# Tuning a helical minibinder against a Pseudomonas CesT-family protein

The binder covered a surface where a helix of the target lies beside a set of strands, a patch that mixes leucines and a phenylalanine with acidic side chains. The target was a Tir chaperone protein (CesT) family protein from Pseudomonas, and the binder was a 65-residue design with three helices.

Target sequence: MYDSAPRASGPAEEDFLFTFETHVLQKALPAFEEASRFARDRGLDCQVELLVDEDDHLQLCLFARLGGSQQPSFYRIVADTELQGLVHEQYATHGQHMRRLGADLDSLDGEVLDEQLAEFFQLAFGMHLDEPGHRRASGF

Starting binder: SDKELEKNAEKLIKIIENADLSTLKIIILVLKKNLKHMIKRGSKEKEQAEEFLKFAEEEYKKRTQ

Predicted complex (target, then binder):
């Protein structure tokens, strides 16, 4: 077995990857870009990247660092086709803290994404992303 | 919800407008793959994907001539 023939995909895997990619482009990417903009407004060096890995799976990654530090912290979303789910991976550089949360595609929804993003910035930088939007919740 | 999807579609358009070339290439790659899948399945949503793809390809051409 010396060739590198591509893995054959079944119809269920194709449907899963289609849904994953659609949700990444239409839900996760906008959420990551919005959070990246808020982080930059607060002084972080922050950017969002898309990439395709060796298995041709789309990945979404937010990189963030403070003041030109060498190693960025990151939050990325990667597919897990064996479980028909995905993983939210969060790494905080200064504490060398890695968190991985396995989830299904329903976790690519605005509320879950906002919670994961807020948690990432809190853990990595002690930063609160959604504080301007909380006026409704605390507006007595 | 349909309203949330419309808002996110508008956000994707703005992301395409402002994406660097490497991001834009990946968006185009994924949109082509998704459109192929939608055609295979007879999806009603293929028209929106066609519009996104046209827009992204136009942006790519504009930047690369």
């Amino acid at each position: 077995m010396y060739d590198s023939a591509p893995r054959a995909s079944g119809p269920a895997e194709e449907d899963f990857l289609f849904t994953f990619e659609t949700h990444v482009l239409q839900k996760a990417l906008p959420a990551f870009e919005e959070a990246s903009r808020f982080a930059r407004d607060r002084g972080l060096d922050c950017q969002v990247e898309l990439l395709v890995d060796e298995d041709d799976h789309l990945q979404l990654c937010l990189f963030a660092r403070l003041g030109g530090s060498q190693q960025p912290s990151f939050y990325r979303i990667v597919a897990d086709t064996e479980l028909q789910g995905l993983v939210h991976e969060q790494y905080a550089t200064h504490g060398q803290h890695m968190r991985r949360l396995g989830a299904d595609l329903d976790s690519l929804d605005g509320e879950v994404l906002d919670e994961q993003l807020a948690e990432f910035f809190q853990l990595a930088f002690g930063m609160h992303l959604d504080e301007p939007g909380h006026r409704r919740a605390s507006g007595f | 919800s349909d309203k949330e999807l419309e808002k996110n579609a508008e956000k994707l358009i703005k992301i395409i407008e402002n994406a660097d070339l490497s991001t834009l290439k990946i968006i185009i790659l994924v949109l082509k793959k998704n459109l192929k899948h939608m055609i295979k399945r007879g999806s009603k949503e293929k028209e929106q994907a066609e519009e996104f793809l046209k827009f992204a390809e136009e942006e790519y051409k504009k930047r690369t001539q």

Every statement about binding here rests on computed structures and rankings, with no laboratory measurement behind it.

At the start, the binder's second helix supplied most of the contacts, running from target Leu50 and Leu51 past Leu25 and Phe18 to Glu14 and Asp15. Its first helix lay against target Gln26, Leu29 and Pro30. All mutations were in the binder, and each step was compared with the baseline, the best design up to that point.

## Step 1: Val30Glu + Met38Ala

This pair scored far below the starting design, and no reliable pose emerged. Binder Val30 had nestled against target Glu21, Leu25 and Leu58, while Met38 had rested on target Phe18. Glutamate probably put a negative charge among leucines and beside another acid, and alanine offered little to cover the aromatic ring. Either could have contributed.

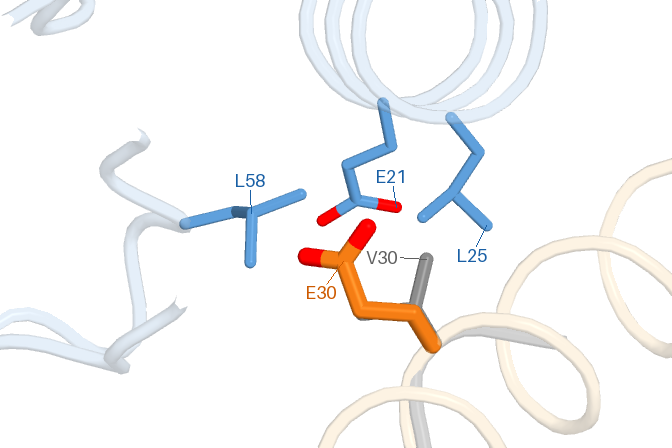
Val30Glu laid onto the earlier pose near target Glu21, Leu25 and Leu58, with the old side chain gray, the new one orange and target residues blue. In every panel, a dashed line is a polar contact in that particular model; the text goes by what most predictions agree on, which may be fewer bonds.

## Step 2: Leu12Ile + Asn34Gly + His37Arg

These mutations were predicted to be very harmful, leaving the binder without a trustworthy placement. Asn34 and His37 had both leaned on target Phe18, and His37 had also hydrogen-bonded to target Asp15. Glycine removes the side chain and tends to loosen a helix, while arginine may be a poor substitute for a compact ring. Leu12 had only grazed the target.

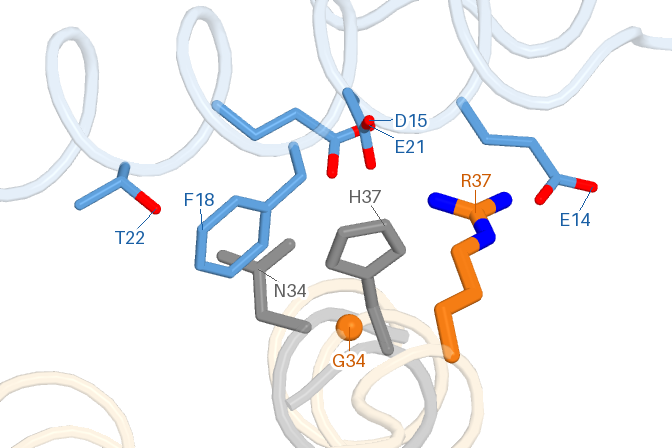
His37Arg and Asn34Gly laid onto the earlier pose, with target Glu14, Asp15, Phe18, Glu21 and Thr22.

## Step 3: Lys11Ala + Glu17Leu

With these mutations the modelled interaction got weaker. Alanine still met target Pro30, as Lys11 had, and position 17 made no lasting contact in either form. Binder Glu4 even gained a salt bridge to target Lys27, so the contacts did not explain the decline.

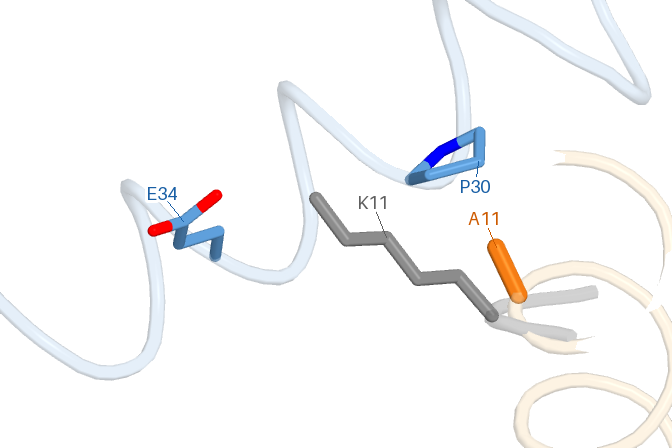
Lys11Ala beside target Pro30 and Glu34.

## Step 4: Leu12Val + Ile26Ala + Phe52Leu

The modelled interface deteriorated severely with this trio, and the pose became uncertain. Binder Ile26 had lain against target Leu50 and Leu51, whereas Leu12 and Phe52 had only brushed the target. Lost hydrophobic contact with the strand was a plausible cause, although shrinking three nonpolar side chains could also have unsettled the binder's own fold.

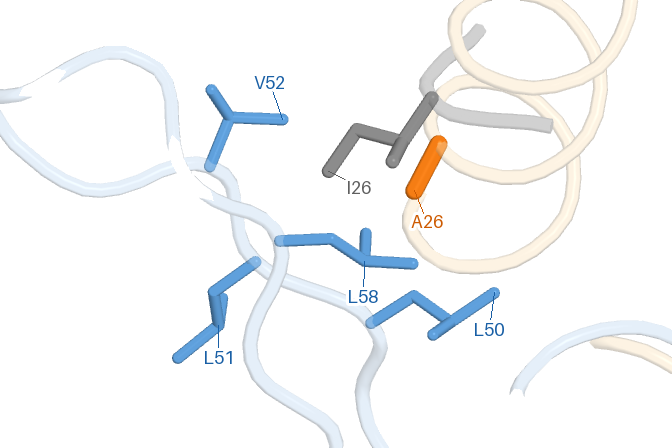
Ile26Ala facing target Leu50, Leu51, Val52 and Leu58.

## Step 5: Lys11Gln + Val30Met + Lys40Ser

This combination was expected to hurt badly. Binder Gln11 kept the contact with target Pro30, but Met30 reached only target Glu21 and Leu58, losing Leu25. Ser40 gave up the salt bridge to target Glu14. A poorer fit in the middle and a missing charge pair at the edge may both have mattered.

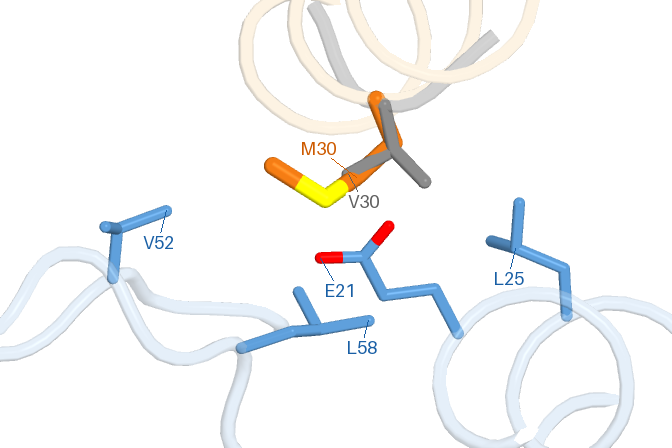
Val30Met among target Glu21, Leu25, Val52 and Leu58.

## Step 6: Leu12Phe + Asn34Gln

This variant scored far above the starting design and became the baseline. Binder Phe12 settled against target Leu25, which leucine had scarcely reached. Gln34 kept asparagine's contact with target Phe18 and added hydrogen bonds to that residue's backbone and to target Glu21 and Thr22. The extra methylene probably brought the amide within reach of these partners. Binder Asn8 lost its contact with target Gln26, and the gain could not be divided between the mutations.

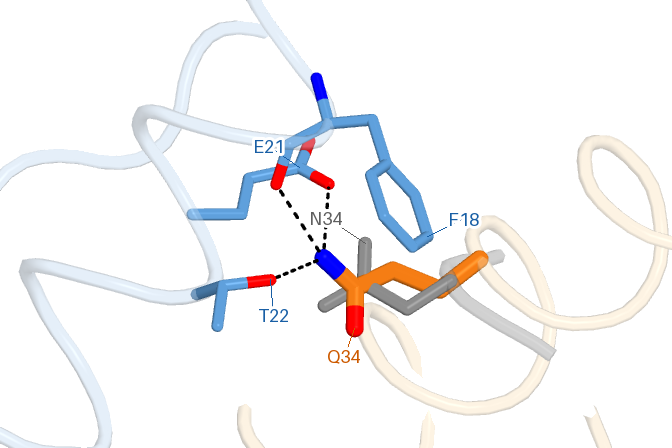
Asn34Gln with target Phe18, Glu21 and Thr22.

## Step 7: Phe12Met + Val30His

These substitutions were predicted to be strongly harmful, and they yielded no dependable pose. Both original side chains had touched target Leu25, so that leucine's partners changed together. Histidine is larger and more polar than valine and may have suited the leucine-lined site poorly.

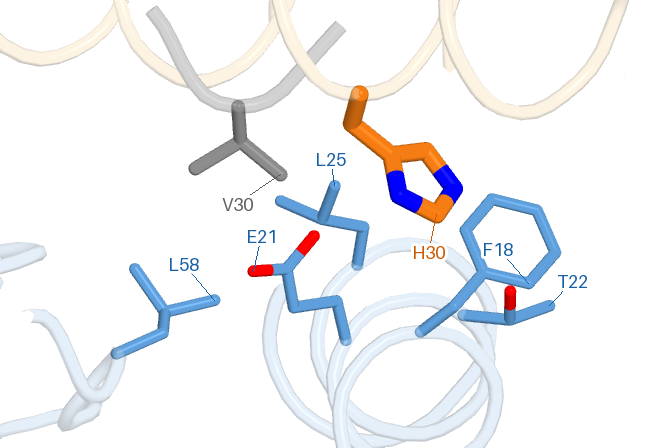
Val30His with target Phe18, Glu21, Thr22, Leu25 and Leu58.

## Step 8: Phe12Leu + Met38Pro + Phe52Ile

This set scored about level with the baseline and was not kept. Leu12 only skimmed target Leu25 and Leu29, and neither Pro38 nor Ile52 held a contact. The binder also lost its salt bridges to target Glu14 and Asp15 and Lys33's hydrogen bond to the backbone of target Asp56.

Binder Ile39 and Arg41 moved onto target Phe18, and Asn8 regained target Gln26, perhaps compensating. Since reversing Leu12Phe had no net cost in this setting, Gln34 looked the likelier source of the gain in step 6.

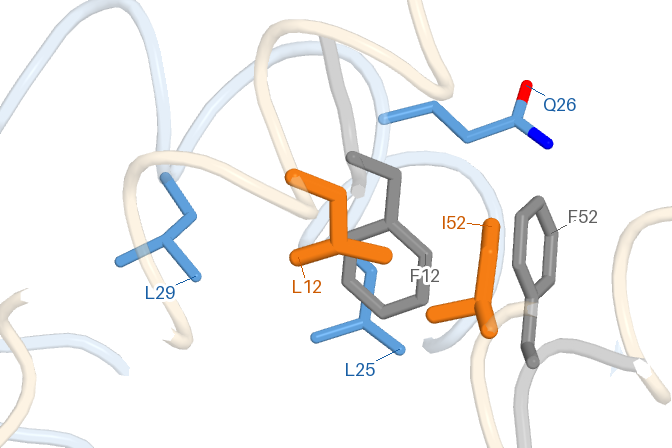
Phe12Leu and Phe52Ile near target Leu25, Gln26 and Leu29.

## Step 9: Lys33Arg + Gln34Tyr

The modelled interaction became much weaker with this pair, and the binder could not be placed with confidence. In the baseline, Lys33 had formed salt bridges with target Glu21 and Asp56, next to Gln34's hydrogen bonds. Arginine preserved the charge, but a bulky tyrosine was unlikely to reproduce the amide's bonding pattern.

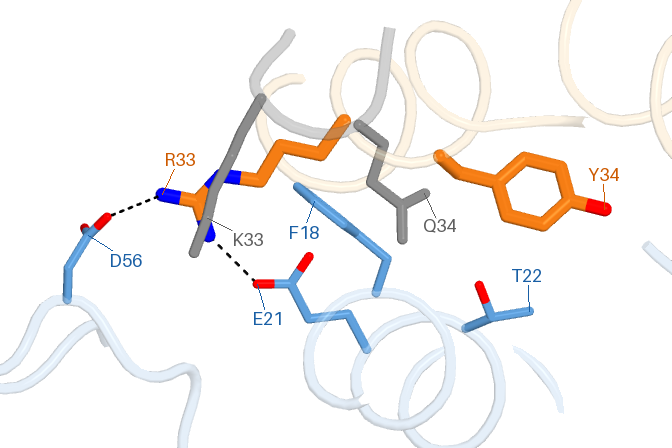
Lys33Arg and Gln34Tyr with target Phe18, Glu21, Thr22 and Asp56.

## Step 10: Val30Trp + Lys33Phe

This variant fell far below the baseline, and its pose shifted. Binder Trp30 spread onto target Val24, Leu50, Gln59 and Leu60 and hydrogen-bonded to the backbone of target Glu21. Phe33 met target Leu50, Val52 and Leu58 but could not keep the salt bridges. Binder Ile15 left target Leu29, and Thr23 and Ile26 left target Leu50. The big rings apparently made their new contacts by displacing a better arrangement.

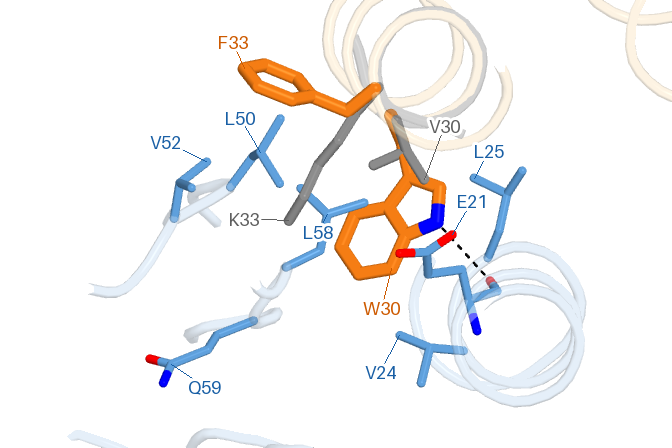
Val30Trp and Lys33Phe, with the old binder laid onto the new pose, near target Glu21, Val24, Leu25, Leu50, Val52 and Leu58.

## Step 11: Ile26Val + Met38Leu + Arg41Lys

The modelled interface improved with these conservative changes, and all were carried into a new baseline. Val26 stayed against target Leu50 and Leu51 while giving up Val52. Leu38 still covered target Phe18, and Lys41 still paired with target Asp15. A subtly better fit was possible, but the contacts revealed no clear cause and singled out no mutation.

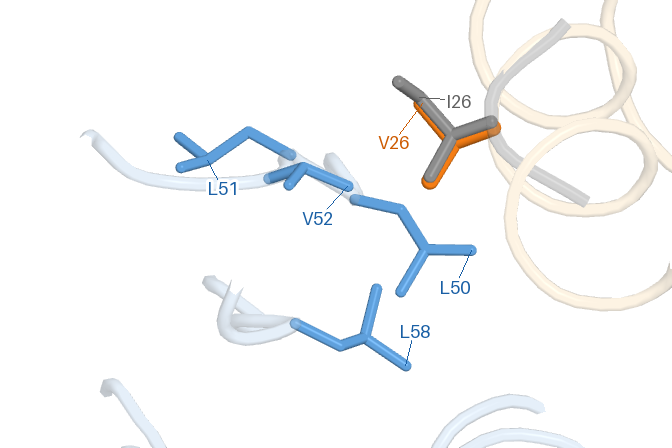
Ile26Val beside target Leu50, Leu51, Val52 and Leu58.

## Step 12: Thr23Asn + Leu29Tyr

This pair was predicted to be harmless but no better, so the baseline stood. Where Thr23 had simply rested on target Leu50, Asn23 hydrogen-bonded to the backbone of target Val48 and Leu50. Tyr29 reached target Val52 and hydrogen-bonded to Asp56. Binder Ile27 gained target Leu50, while Lys33 lost its close packing with target Glu21. The added hydrogen bonds may have done little more than replace bonds to water.

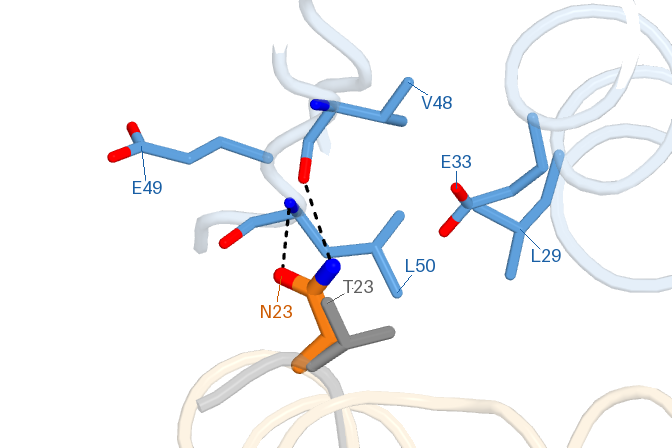
Thr23Asn near target Val48, Glu49 and Leu50.

## Step 13: Lys33Ala + His37Phe

These mutations were expected to hurt considerably. Ala33 lost the salt bridges to target Glu21 and Asp56 and merely brushed target Arg7. Phe37 kept histidine's neighbors, target Glu14, Asp15 and Phe18, but could not hydrogen-bond to Asp15. Both changes withdrew polar partners from acidic residues, a likely reason for the drop.

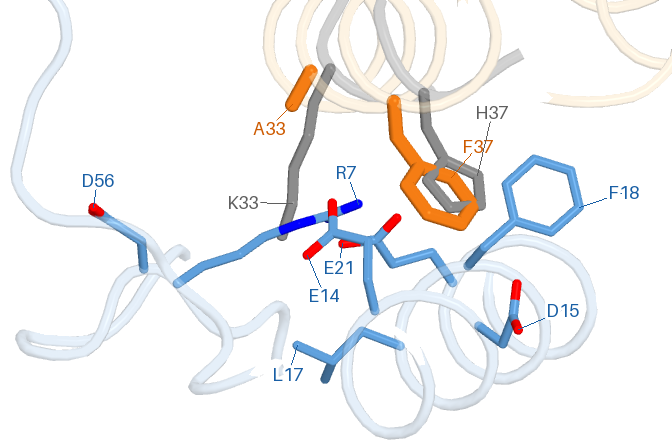
His37Phe and Lys33Ala with target Glu14, Asp15, Phe18, Glu21 and Asp56.

## Step 14: Ala19Val + His37Tyr

The modelled interaction was essentially unchanged by this pair, which was not adopted. Binder Tyr37 retained histidine's contacts, including the hydrogen bond to target Asp15, suggesting that another ring with a donor group could serve here. Val19, in a binder loop, made only glancing contact with target Glu33.

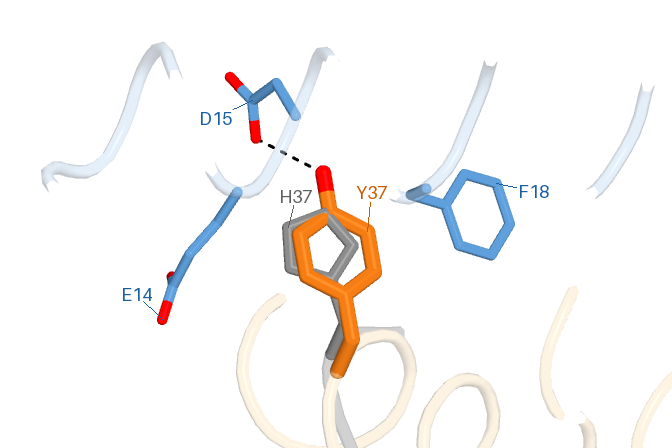
His37Tyr against target Glu14, Asp15 and Phe18.

## Step 15: Ala19Val + Thr23Asn + Lys40Arg

This trio was expected neither to help nor to hurt, and the baseline remained. Binder Asn23 again bonded to the backbone of target Val48 and Leu50, and Val19 grazed target Leu29 and Glu33. Arg40 preserved the salt bridge to target Glu14, so either basic side chain seemed adequate there.

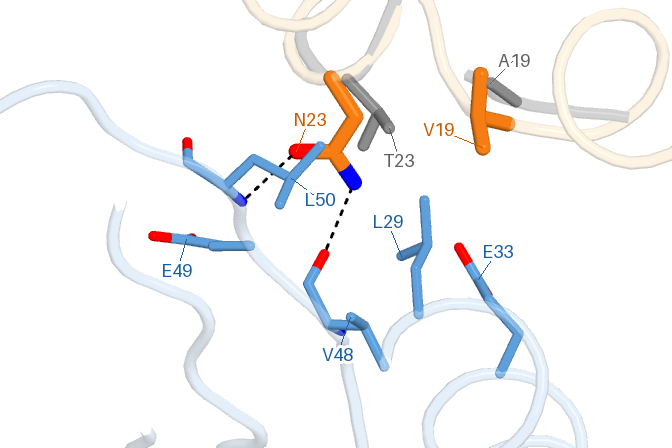
Thr23Asn and Ala19Val near target Leu29, Glu33, Val48, Glu49 and Leu50.

## Step 16: Val26Ala + Lys33Arg

Here the modelled interface deteriorated sharply. Binder Ala26 held on to target Leu50 but lost Leu51. Arg33 kept the salt bridges to target Glu21 and Asp56, yet no longer nestled against Glu21 as lysine had. Each substitution had already appeared in a variant that ranked poorly, but neither was tried alone, so both remained suspect.

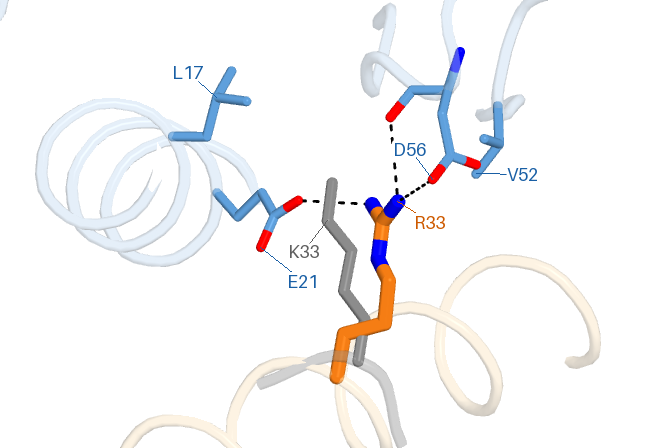
Lys33Arg with target Leu17, Glu21, Val52 and Asp56.

## Step 17: Val30Ile + Gln34Glu

This variant scored below the baseline. Binder Ile30 kept valine's partners. Glu34 still hydrogen-bonded to target Thr22, but lost the bonds to target Glu21 and the Phe18 backbone and put a negative charge close to Glu21. Repulsion and the missing amide donor were plausible causes. Binder Thr23 and Val26 also slipped off target Leu50 and Leu51 respectively, so the extra bulk at position 30 may have contributed.

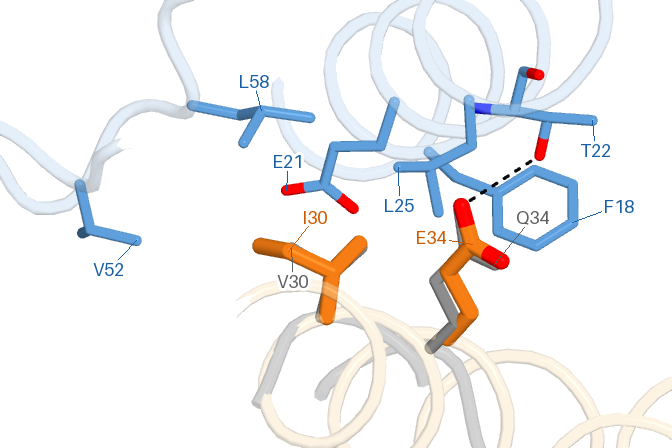
Gln34Glu and Val30Ile with target Phe18, Glu21, Thr22, Leu25 and Leu58.

## Step 18: Ala19Val + His37Tyr + Glu50Arg

These mutations were predicted to be harmless, without an advantage that would change the baseline. Binder Val19 and Tyr37 behaved as in step 14. The sole addition, Glu50Arg, reversed a charge in the third helix at a position with no persistent target contact, which probably explained its lack of effect.

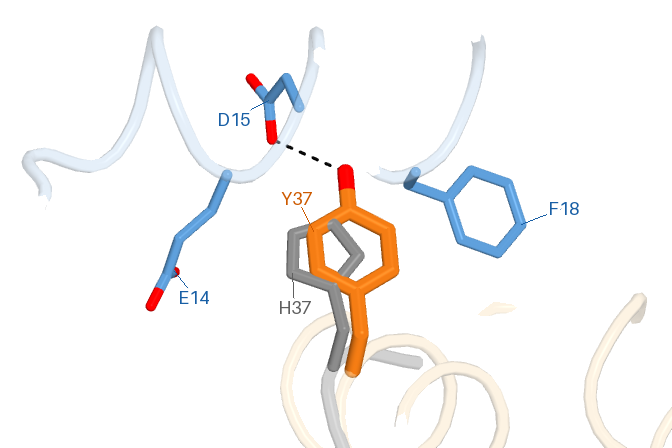
His37Tyr alongside target Glu14, Asp15 and Phe18.

## Step 19: Ile27Leu + Val30Ala

The modelled interaction got far weaker with this pair. Binder Leu27 made firmer contact with target Leu50 than isoleucine had, but Ala30 lost target Leu58 and hardly reached Glu21 and Leu25. Binder Lys33 also stopped leaning on target Glu21. Alanine probably left the center of the interface underfilled.

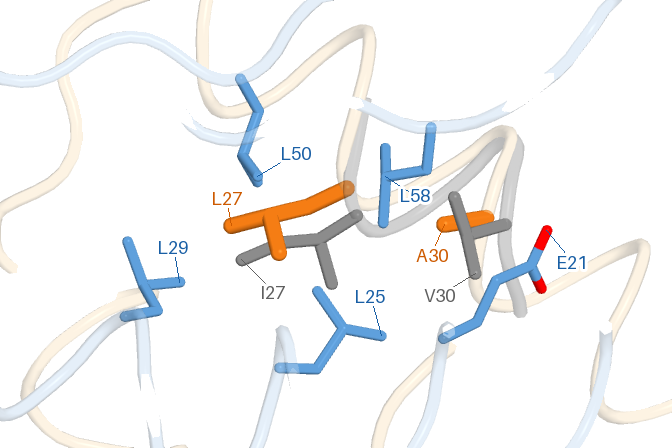
Val30Ala and Ile27Leu among target Glu21, Leu25, Leu29, Leu50 and Leu58.

## The best design

The baseline from step 11 was the best overall, carrying Leu12Phe + Ile26Val + Asn34Gln + Met38Leu + Arg41Lys. It scored far above the starting design, and its interface was predicted with confidence.

Final binder: SDKELEKNAEKFIKIIENADLSTLKVIILVLKKQLKHLIKKGSKEKEQAEEFLKFAEEEYKKRTQ

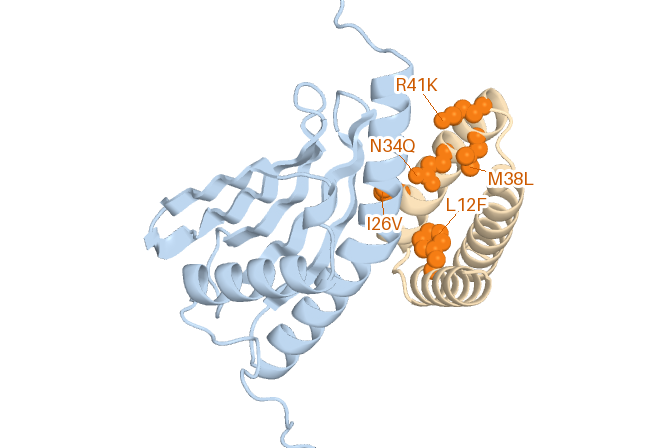
The whole final complex, with the target pale blue, the binder pale orange and side chains that differ from the start as orange spheres.

## What this target wants from a binder

The predictions favored modest, branched hydrophobic side chains in the middle of the interface: binder Val30 against target Leu25 and Leu58, and Val26 against target Leu50 and Leu51. Every variant that changed position 30 ranked lower, as did both with alanine at 26, though always alongside other mutations. Binder Phe12, Ile15 and Leu38 covered nonpolar surface at target Leu25, Leu29, Pro30 and Phe18, with positions 12 and 38 appearing more forgiving.

Along the acidic stretch, the models preferred Lys33 between target Glu21 and Asp56, and Gln34 hydrogen-bonding to target Glu21, Thr22 and the Phe18 backbone. Position 37 suited a ring able to donate a hydrogen bond to target Asp15, either histidine or tyrosine. Basic residues at 40 and 41 complemented target Glu14 and Asp15, although step 8 suggested that their salt bridges could be traded for other contacts.

On these predictions, the things to avoid were acids near target Glu21, oversized or undersized side chains at binder position 30, and replacement of Lys33 or Gln34. Extra contacts from binder positions 19, 23 and 29 brought no predicted gain.